Client: How does a small helical binder cover a surface where greasy side chains sit among hydroxyls and charges? The target is a DUF1934 domain-containing protein from Saccharibacillus, and the minibinder has 66 residues.

Target: MSGMHRVLIRIVSRQDEETVEQTLAGQLFEKDKSLFVRYAEPGADGSGEGVRTLLKVTPEELKVIRHGEVESEQSFRKGSRLPGFYRSPYARFALVTHTRELRVRMQGPSGEIRWEYELEVQDVISGRFSISLTIQEEVNPHDD

Starting binder: MTPEEVILKYFARMMQGDYSIAEELERLMEEVLKQDGLPPESVEILEQALSHVRHIVKKQREKANQ

Predicted starting complex, target first:
Amino acid sequence: MSGMHRVLIRIVSRQDEETVEQTLAGQLFEKDKSLFVRYAEPGADGSGEGVRTLLKVTPEELKVIRHGEVESEQSFRKGSRLPGFYRSPYARFALVTHTRELRVRMQGPSGEIRWEYELEVQDVISGRFSISLTIQEEVNPHDD
Amino acid sequence: MTPEEVILKYFARMMQGDYSIAEELERLMEEVLKQDGLPPESVEILEQALSHVRHIVKKQREKANQ
């Protein structure tokens, strides 16, 4: 495996006037000219192991893959409408994401990924989102 | 904002991992399903969504009782 970096990931999600913020520990690594960011999210019961998320990042495309209590894939490319899905034992929905902006600004293992999109669930426009990931490499505090 | 519009907004938030609104989402879905005249396709989608949300709420309540 190529070099893996431990990172702190601050996620800010906006829909309309609502903002949700999380800070999570995760890993960042590069493979086959793609950047990967991996972290666990809290599940429905608040446990930190309910959903595992992998981001596959290039300058032009972002794929968000989630496993665990739910399974989902969403793809983002500026100006494109891309198919995805959201699945659990109780529900299976076709998604479409229409990406208005995708911006990747990385300097080594630190940086920012931002995207804005409209979401369709089963062909119904269900919302517009703005997501910001701020990624900061964790450094050993004794390595001044 | 209509109940249906709130349902779409809240469900989309939950799909992004925000479960804080799950109980309110459950109540809204149940209320909308009581209405007559909904298209069959909409009822099917909403019933699937409600089953998923009910599971989420159940997990939240089980945790709260520990």

Consultant: It must bury hydrocarbon while giving partners to the polar groups it covers, here mainly with helices 1 and 3. Every structure and outcome we discuss reflects a prediction model's view of the interface, not a laboratory measurement. Each mutant is compared with the template, the best design so far.

Client: Does valine in place of Ala12, with tryptophan in place of Gln48, disrupt association?

Consultant: Yes, predicted association is severely disrupted. Val12 in helix 1 adds the target's Leu119. Trp48 in helix 3 reaches target Gln122 but gives up Phe93 and a hydrogen bond to the Arg92 backbone. Either mutation could be responsible.

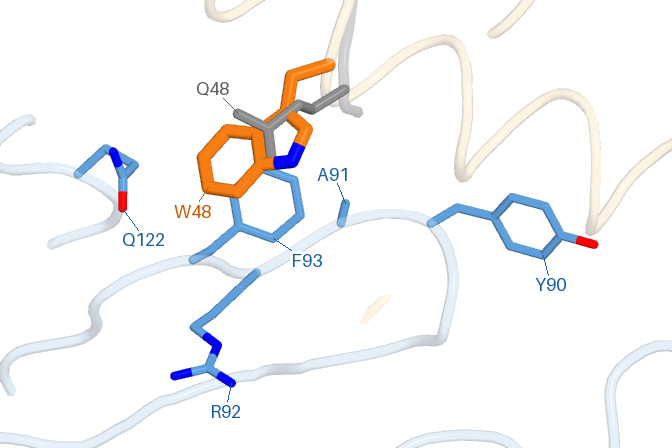
Tryptophan in place of Gln48 near target Arg92 and Phe93, with the old side chain gray, the new orange and target residues blue. Each close-up shows one of several predicted models, with close polar atoms joined by dashes; the text counts only contacts that most of the models share.

Client: How does tyrosine in place of Ala49 rank against the template?

Consultant: Below it in predicted binding. This helix 3 position keeps target Phe93 and adds Gln122, but the binder's Gln48 loses its backbone hydrogen bond and its contact with target Phe93. The ring probably crowds its neighbour.

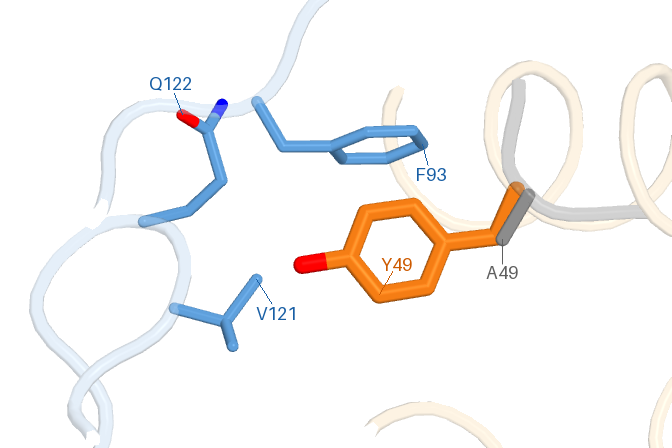
Tyrosine in place of Ala49, beside target Phe93 and Gln122.

Client: Does binding survive glutamate in place of His52?

Consultant: Yes, and it is predicted to improve, so this becomes the template. Glu52 in helix 3 keeps the hydrogen bonds to target Tyr86 and Ser88 and adds contact with Tyr90. A carboxylate may suit those hydroxyl donors better.

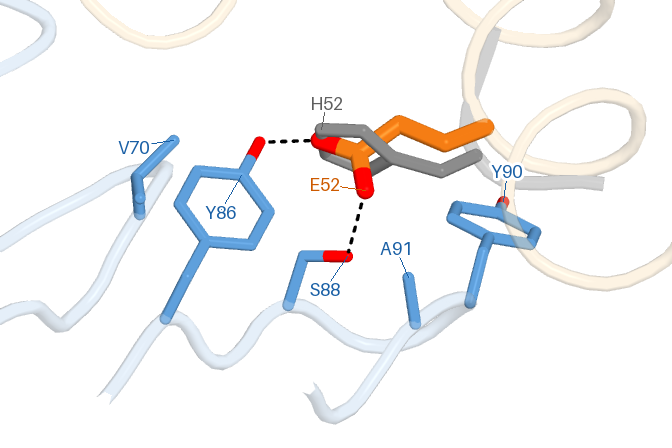
Glutamate in place of His52, among target Tyr86, Ser88 and Tyr90.

Client: Is lysine in place of Glu41, with isoleucine in place of Lys59, beneficial?

Consultant: Yes, the pair benefits modelled binding and joins the template. In helix 3, Lys41 newly meets target Val124, while Ile59 rests against target Ala44 and Asp45, giving up a salt bridge to Glu69. The binder shifts, bringing helix 1 onto target Ile125. Neither mutation can be credited alone.

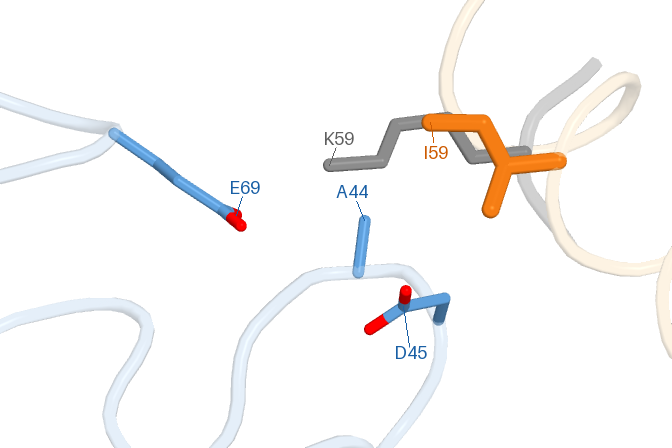
Isoleucine in place of Lys59, near target Ala44, Asp45 and Glu69.

Client: Does isoleucine in place of Gln60 disrupt association?

Consultant: Yes, predicted association weakens. Both helix 3 residues merely graze target Ala44, so local contacts don't explain it. The binder does shift, and helix 1 leaves target Ile125.

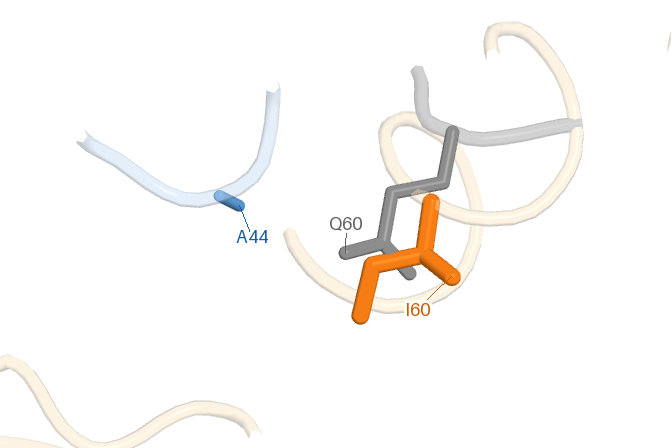
Isoleucine in place of Gln60, near target Ala44.

Client: Where does lysine in place of Ile21 rank?

Consultant: Level with the template in predicted binding. This loop position loses only a glancing contact with target Glu18, so little seems at stake. Ties leave the template unchanged.

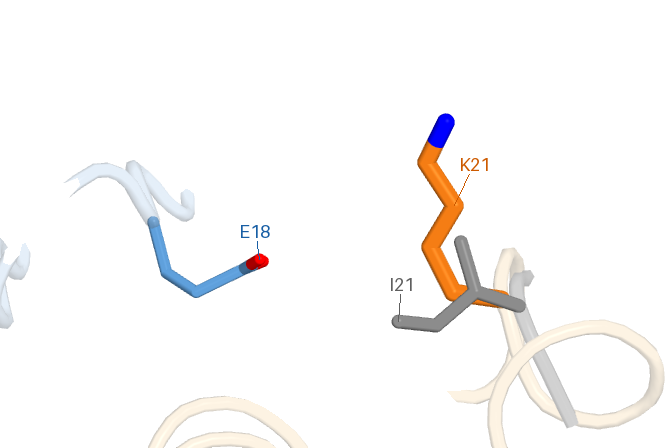
Lysine in place of Ile21, near target Glu18.

Client: Does binding survive phenylalanine in place of Tyr10 and tryptophan in place of Ala49?

Consultant: No, it is predicted to weaken sharply. Position 10 in helix 1 moves from target Phe93 to Tyr86. Trp49 presses on target Phe93, and the binder's Phe11 loses both rings. Crowding at 49 would echo the tyrosine mutant, but isn't isolated here.

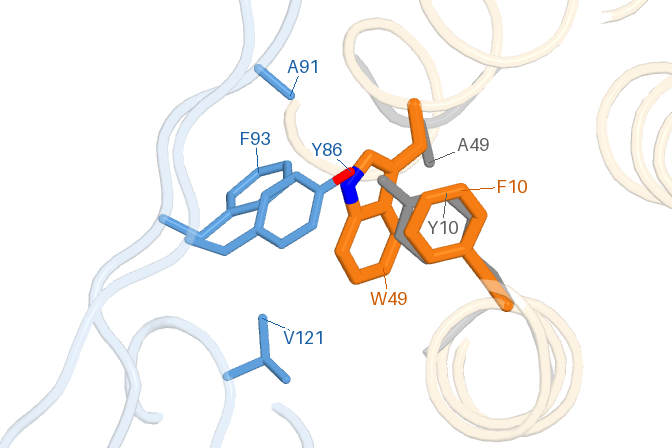
Phenylalanine and tryptophan in place of Tyr10 and Ala49, near target Tyr86 and Phe93.

Client: Can tyrosine in place of Gly17 be considered beneficial?

Consultant: No, it is inconsequential for computed binding. From the loop, it reaches target Glu41, Val51 and Val70 and hydrogen-bonds to Glu69 and the Pro42 backbone. Losses elsewhere, including binder Met14's backbone hydrogen bond to target Arg66, may cancel the gain.

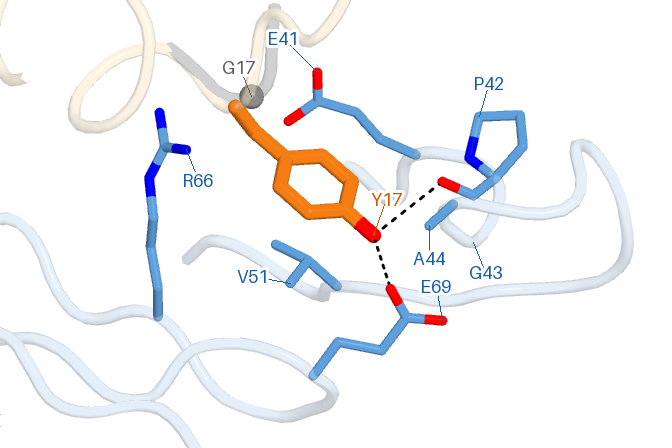
Tyrosine in place of Gly17, among target Glu41, Pro42, Val51 and Glu69.

Client: Does arginine in place of Lys41, with histidine in place of Lys63, disrupt association?

Consultant: No, predicted association is unaffected. These helix 3 positions keep their respective target partners, Val124 and Asp45. Arginine adds a hydrogen bond to the target's Gln122 backbone, without evident benefit to the pair.

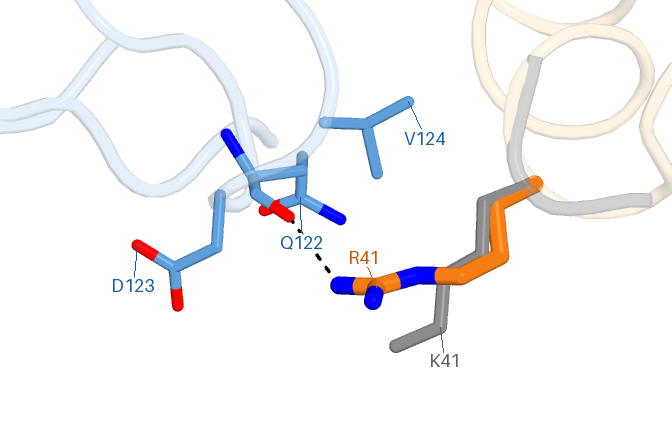
Arginine in place of Lys41, beside target Gln122 and Val124.

Client: How does leucine in place of Gln16 rank?

Consultant: Level in modelled binding. At the end of helix 1, it exchanges target Ser13 for Ile11 and keeps Val20. The hydrogen bond to target Gln22 persists, presumably because it uses the binder's backbone.

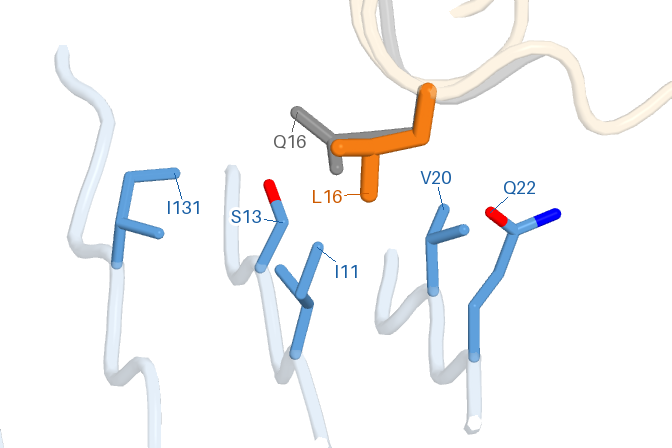
Leucine in place of Gln16, among target Ile11, Val20 and Gln22.

Client: Does binding survive isoleucine in place of Asp18 and valine in place of Tyr19?

Consultant: No, predicted binding is far weaker, and the mutant cannot be placed reliably. In the template, Asp18 lies against target Val20, and Tyr19 against target Gly43 and Ala44. Two beta-branched residues might distort this binder loop, but their contacts are unknown.

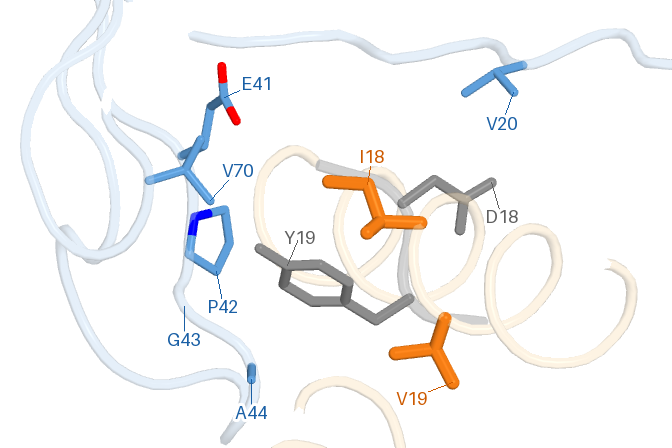
Isoleucine and valine in place of Asp18 and Tyr19, overlaid on the template's pose near target Val20, Gly43 and Ala44.

Client: Is methionine in place of Gln16 beneficial?

Consultant: No, it makes little predicted difference. It keeps glutamine's contacts and adds packing against target Ile11 and Gln22. As with leucine, extra hydrophobic surface here seems to bring little.

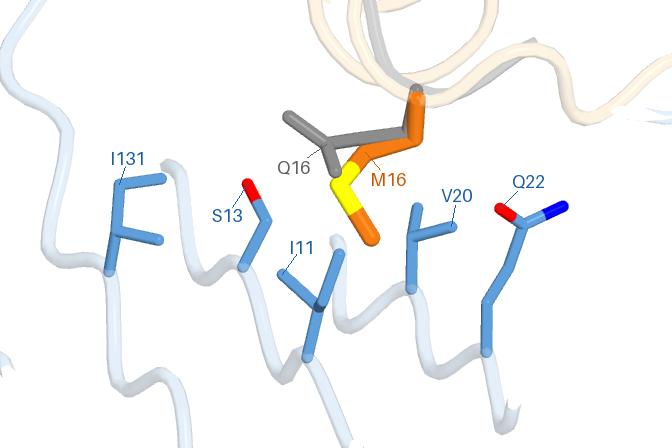
Methionine in place of Gln16, among target Ile11, Ser13, Val20 and Gln22.

Client: Does phenylalanine in place of Ile45 disrupt association?

Consultant: Yes, severely, in the prediction. This helix 3 position keeps target Phe93 but trades Gln122 for Val121. The binder's Ile7 and Tyr10 lose target Ile125 and Phe93, respectively, suggesting that the ring displaces helix 1.

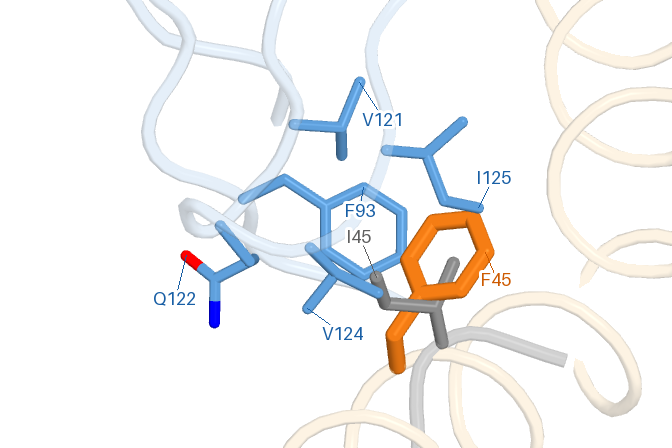
Phenylalanine in place of Ile45, near target Phe93, Val121 and Gln122.

Client: Where does asparagine in place of His55 rank?

Consultant: Level in expected binding. Both residues lie against target Tyr90 from helix 3 and hydrogen-bond to it, so an amide apparently does the imidazole's job.

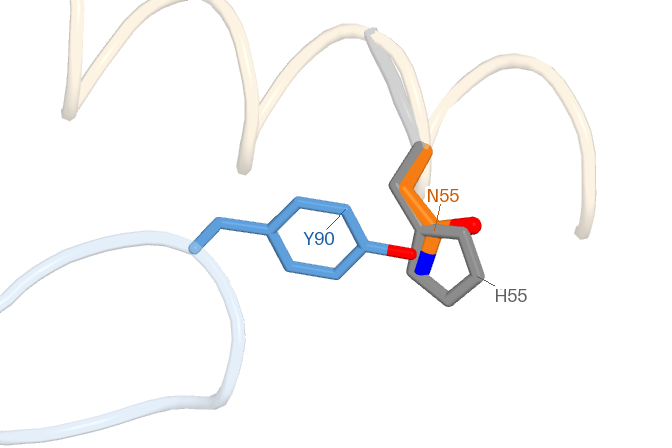
Asparagine in place of His55, beside target Tyr90.

Client: Does binding survive phenylalanine in place of Glu52?

Consultant: No, computed binding falls steeply. The ring touches target Val70, Tyr86, Ser88 and Tyr90 but loses glutamate's hydrogen bonds, and helix 1 leaves target Ile125. Covering hydroxyls without partnering them is probably costly.

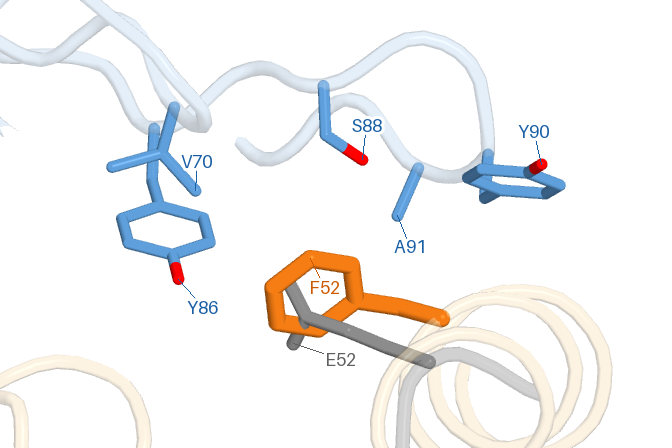
Phenylalanine in place of Glu52, among target Val70, Tyr86, Ser88 and Tyr90.

Client: Is leucine in place of Arg13, with valine in place of Asp18, beneficial?

Consultant: No, it is highly detrimental to predicted binding. Leu13 in helix 1 touches target Gln15 and Glu18 but cannot keep arginine's salt bridge to the latter. Val18 retains target Val20, yet the binder shifts off target Ile125. This mutant alone cannot apportion blame.

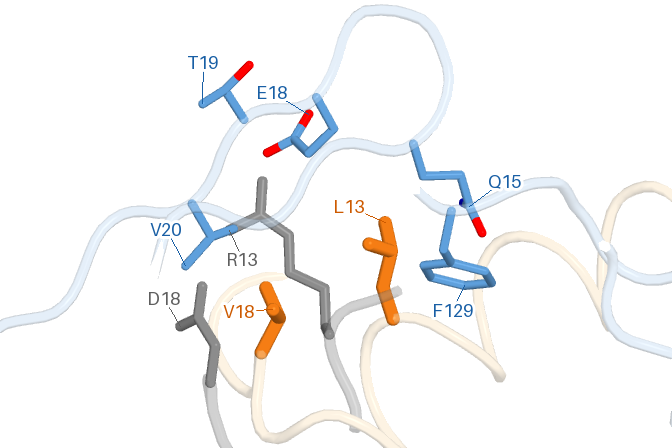
Leucine and valine in place of Arg13 and Asp18, near target Gln15, Glu18 and Val20.

Client: Does lysine in place of Gln60 disrupt association?

Consultant: No, modelled association is unaffected. Lysine, too, only brushes target Ala44. Given the isoleucine result, this position may prefer flexible, polar side chains that suit a helix.

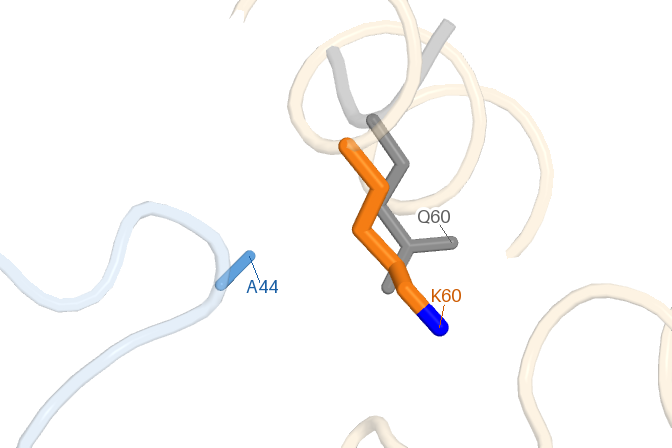
Lysine in place of Gln60, near target Ala44.

Client: How does leucine in place of both Phe11 and Val43 rank?

Consultant: Far below the template in predicted binding. Phe11 in helix 1 nestles among target Tyr86, Phe93, Leu95, Leu119 and Val121, of which leucine keeps only Phe93. Position 43 in helix 3 has no lasting target contact either way. An underfilled pocket is plausible, though Leu43 could also disturb the binder's fold.

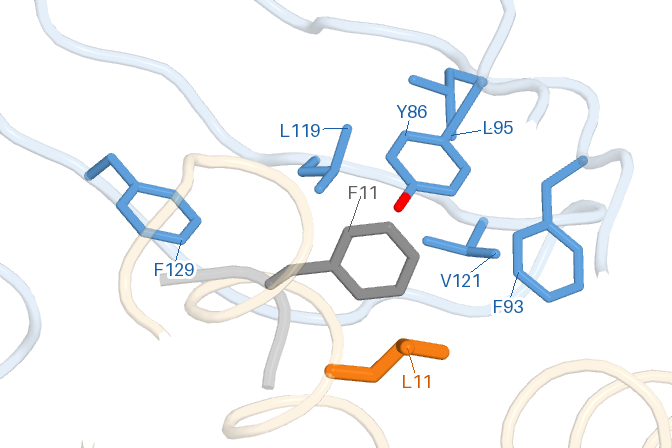
Leucine in place of Phe11, among target Tyr86, Phe93, Leu95, Leu119 and Val121.

Client: Does binding survive isoleucine in place of Arg13?

Consultant: Yes, it is predicted to stay intact, despite losing the salt bridge to target Glu18 and contact with Val20. That bridge looks dispensable, which casts suspicion on valine in place of Asp18 in the earlier pair, without proving it.

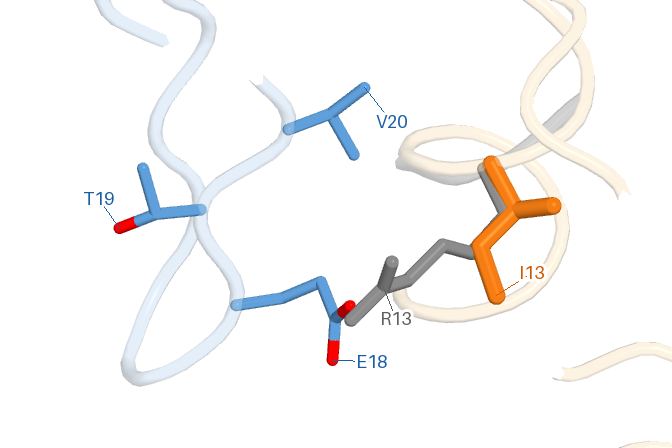
Isoleucine in place of Arg13, near target Glu18 and Val20.

Client: Which design is best overall?

Consultant: The template with lysine in place of Glu41, glutamate in place of His52 and isoleucine in place of Lys59. Its predicted binding is far better than the starting binder's, and its interface is modelled confidently.

Final binder: MTPEEVILKYFARMMQGDYSIAEELERLMEEVLKQDGLPPKSVEILEQALSEVRHIVKIQREKANQ

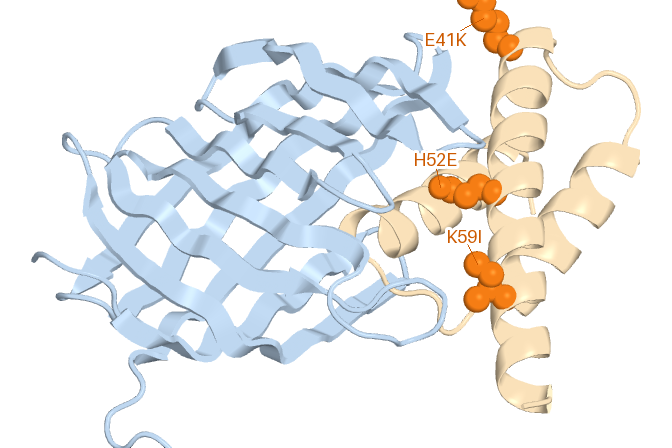
The final complex, with the target pale blue, the binder pale orange and the mutated side chains as orange spheres.

Client: What does this target want from a binder?

Consultant: The predictions favor a hydrophobic centre with polar partners alongside. On helix 1, that means aromatic Phe11 in the target's pocket around Phe93, and aliphatic Ile7 and Leu8 against target Ile125. On helix 3, the clearest preference is glutamate at 52, facing the target's Tyr86 and Ser88 hydroxyls. Histidine or asparagine at 55 suits target Tyr90, and Lys41 and Ile59 are favored as a pair.

They disfavor aromatic bulk at binder positions 45, 49 and 52, and isoleucine at 60. Keeping the binder's Phe11, Asp18, Tyr19 and Gln48 looks prudent, though that evidence comes from paired mutations. Binder positions 13, 16, 17 and 21 tolerate some change, but extra contacts at 16 and 17 bring no predicted gain.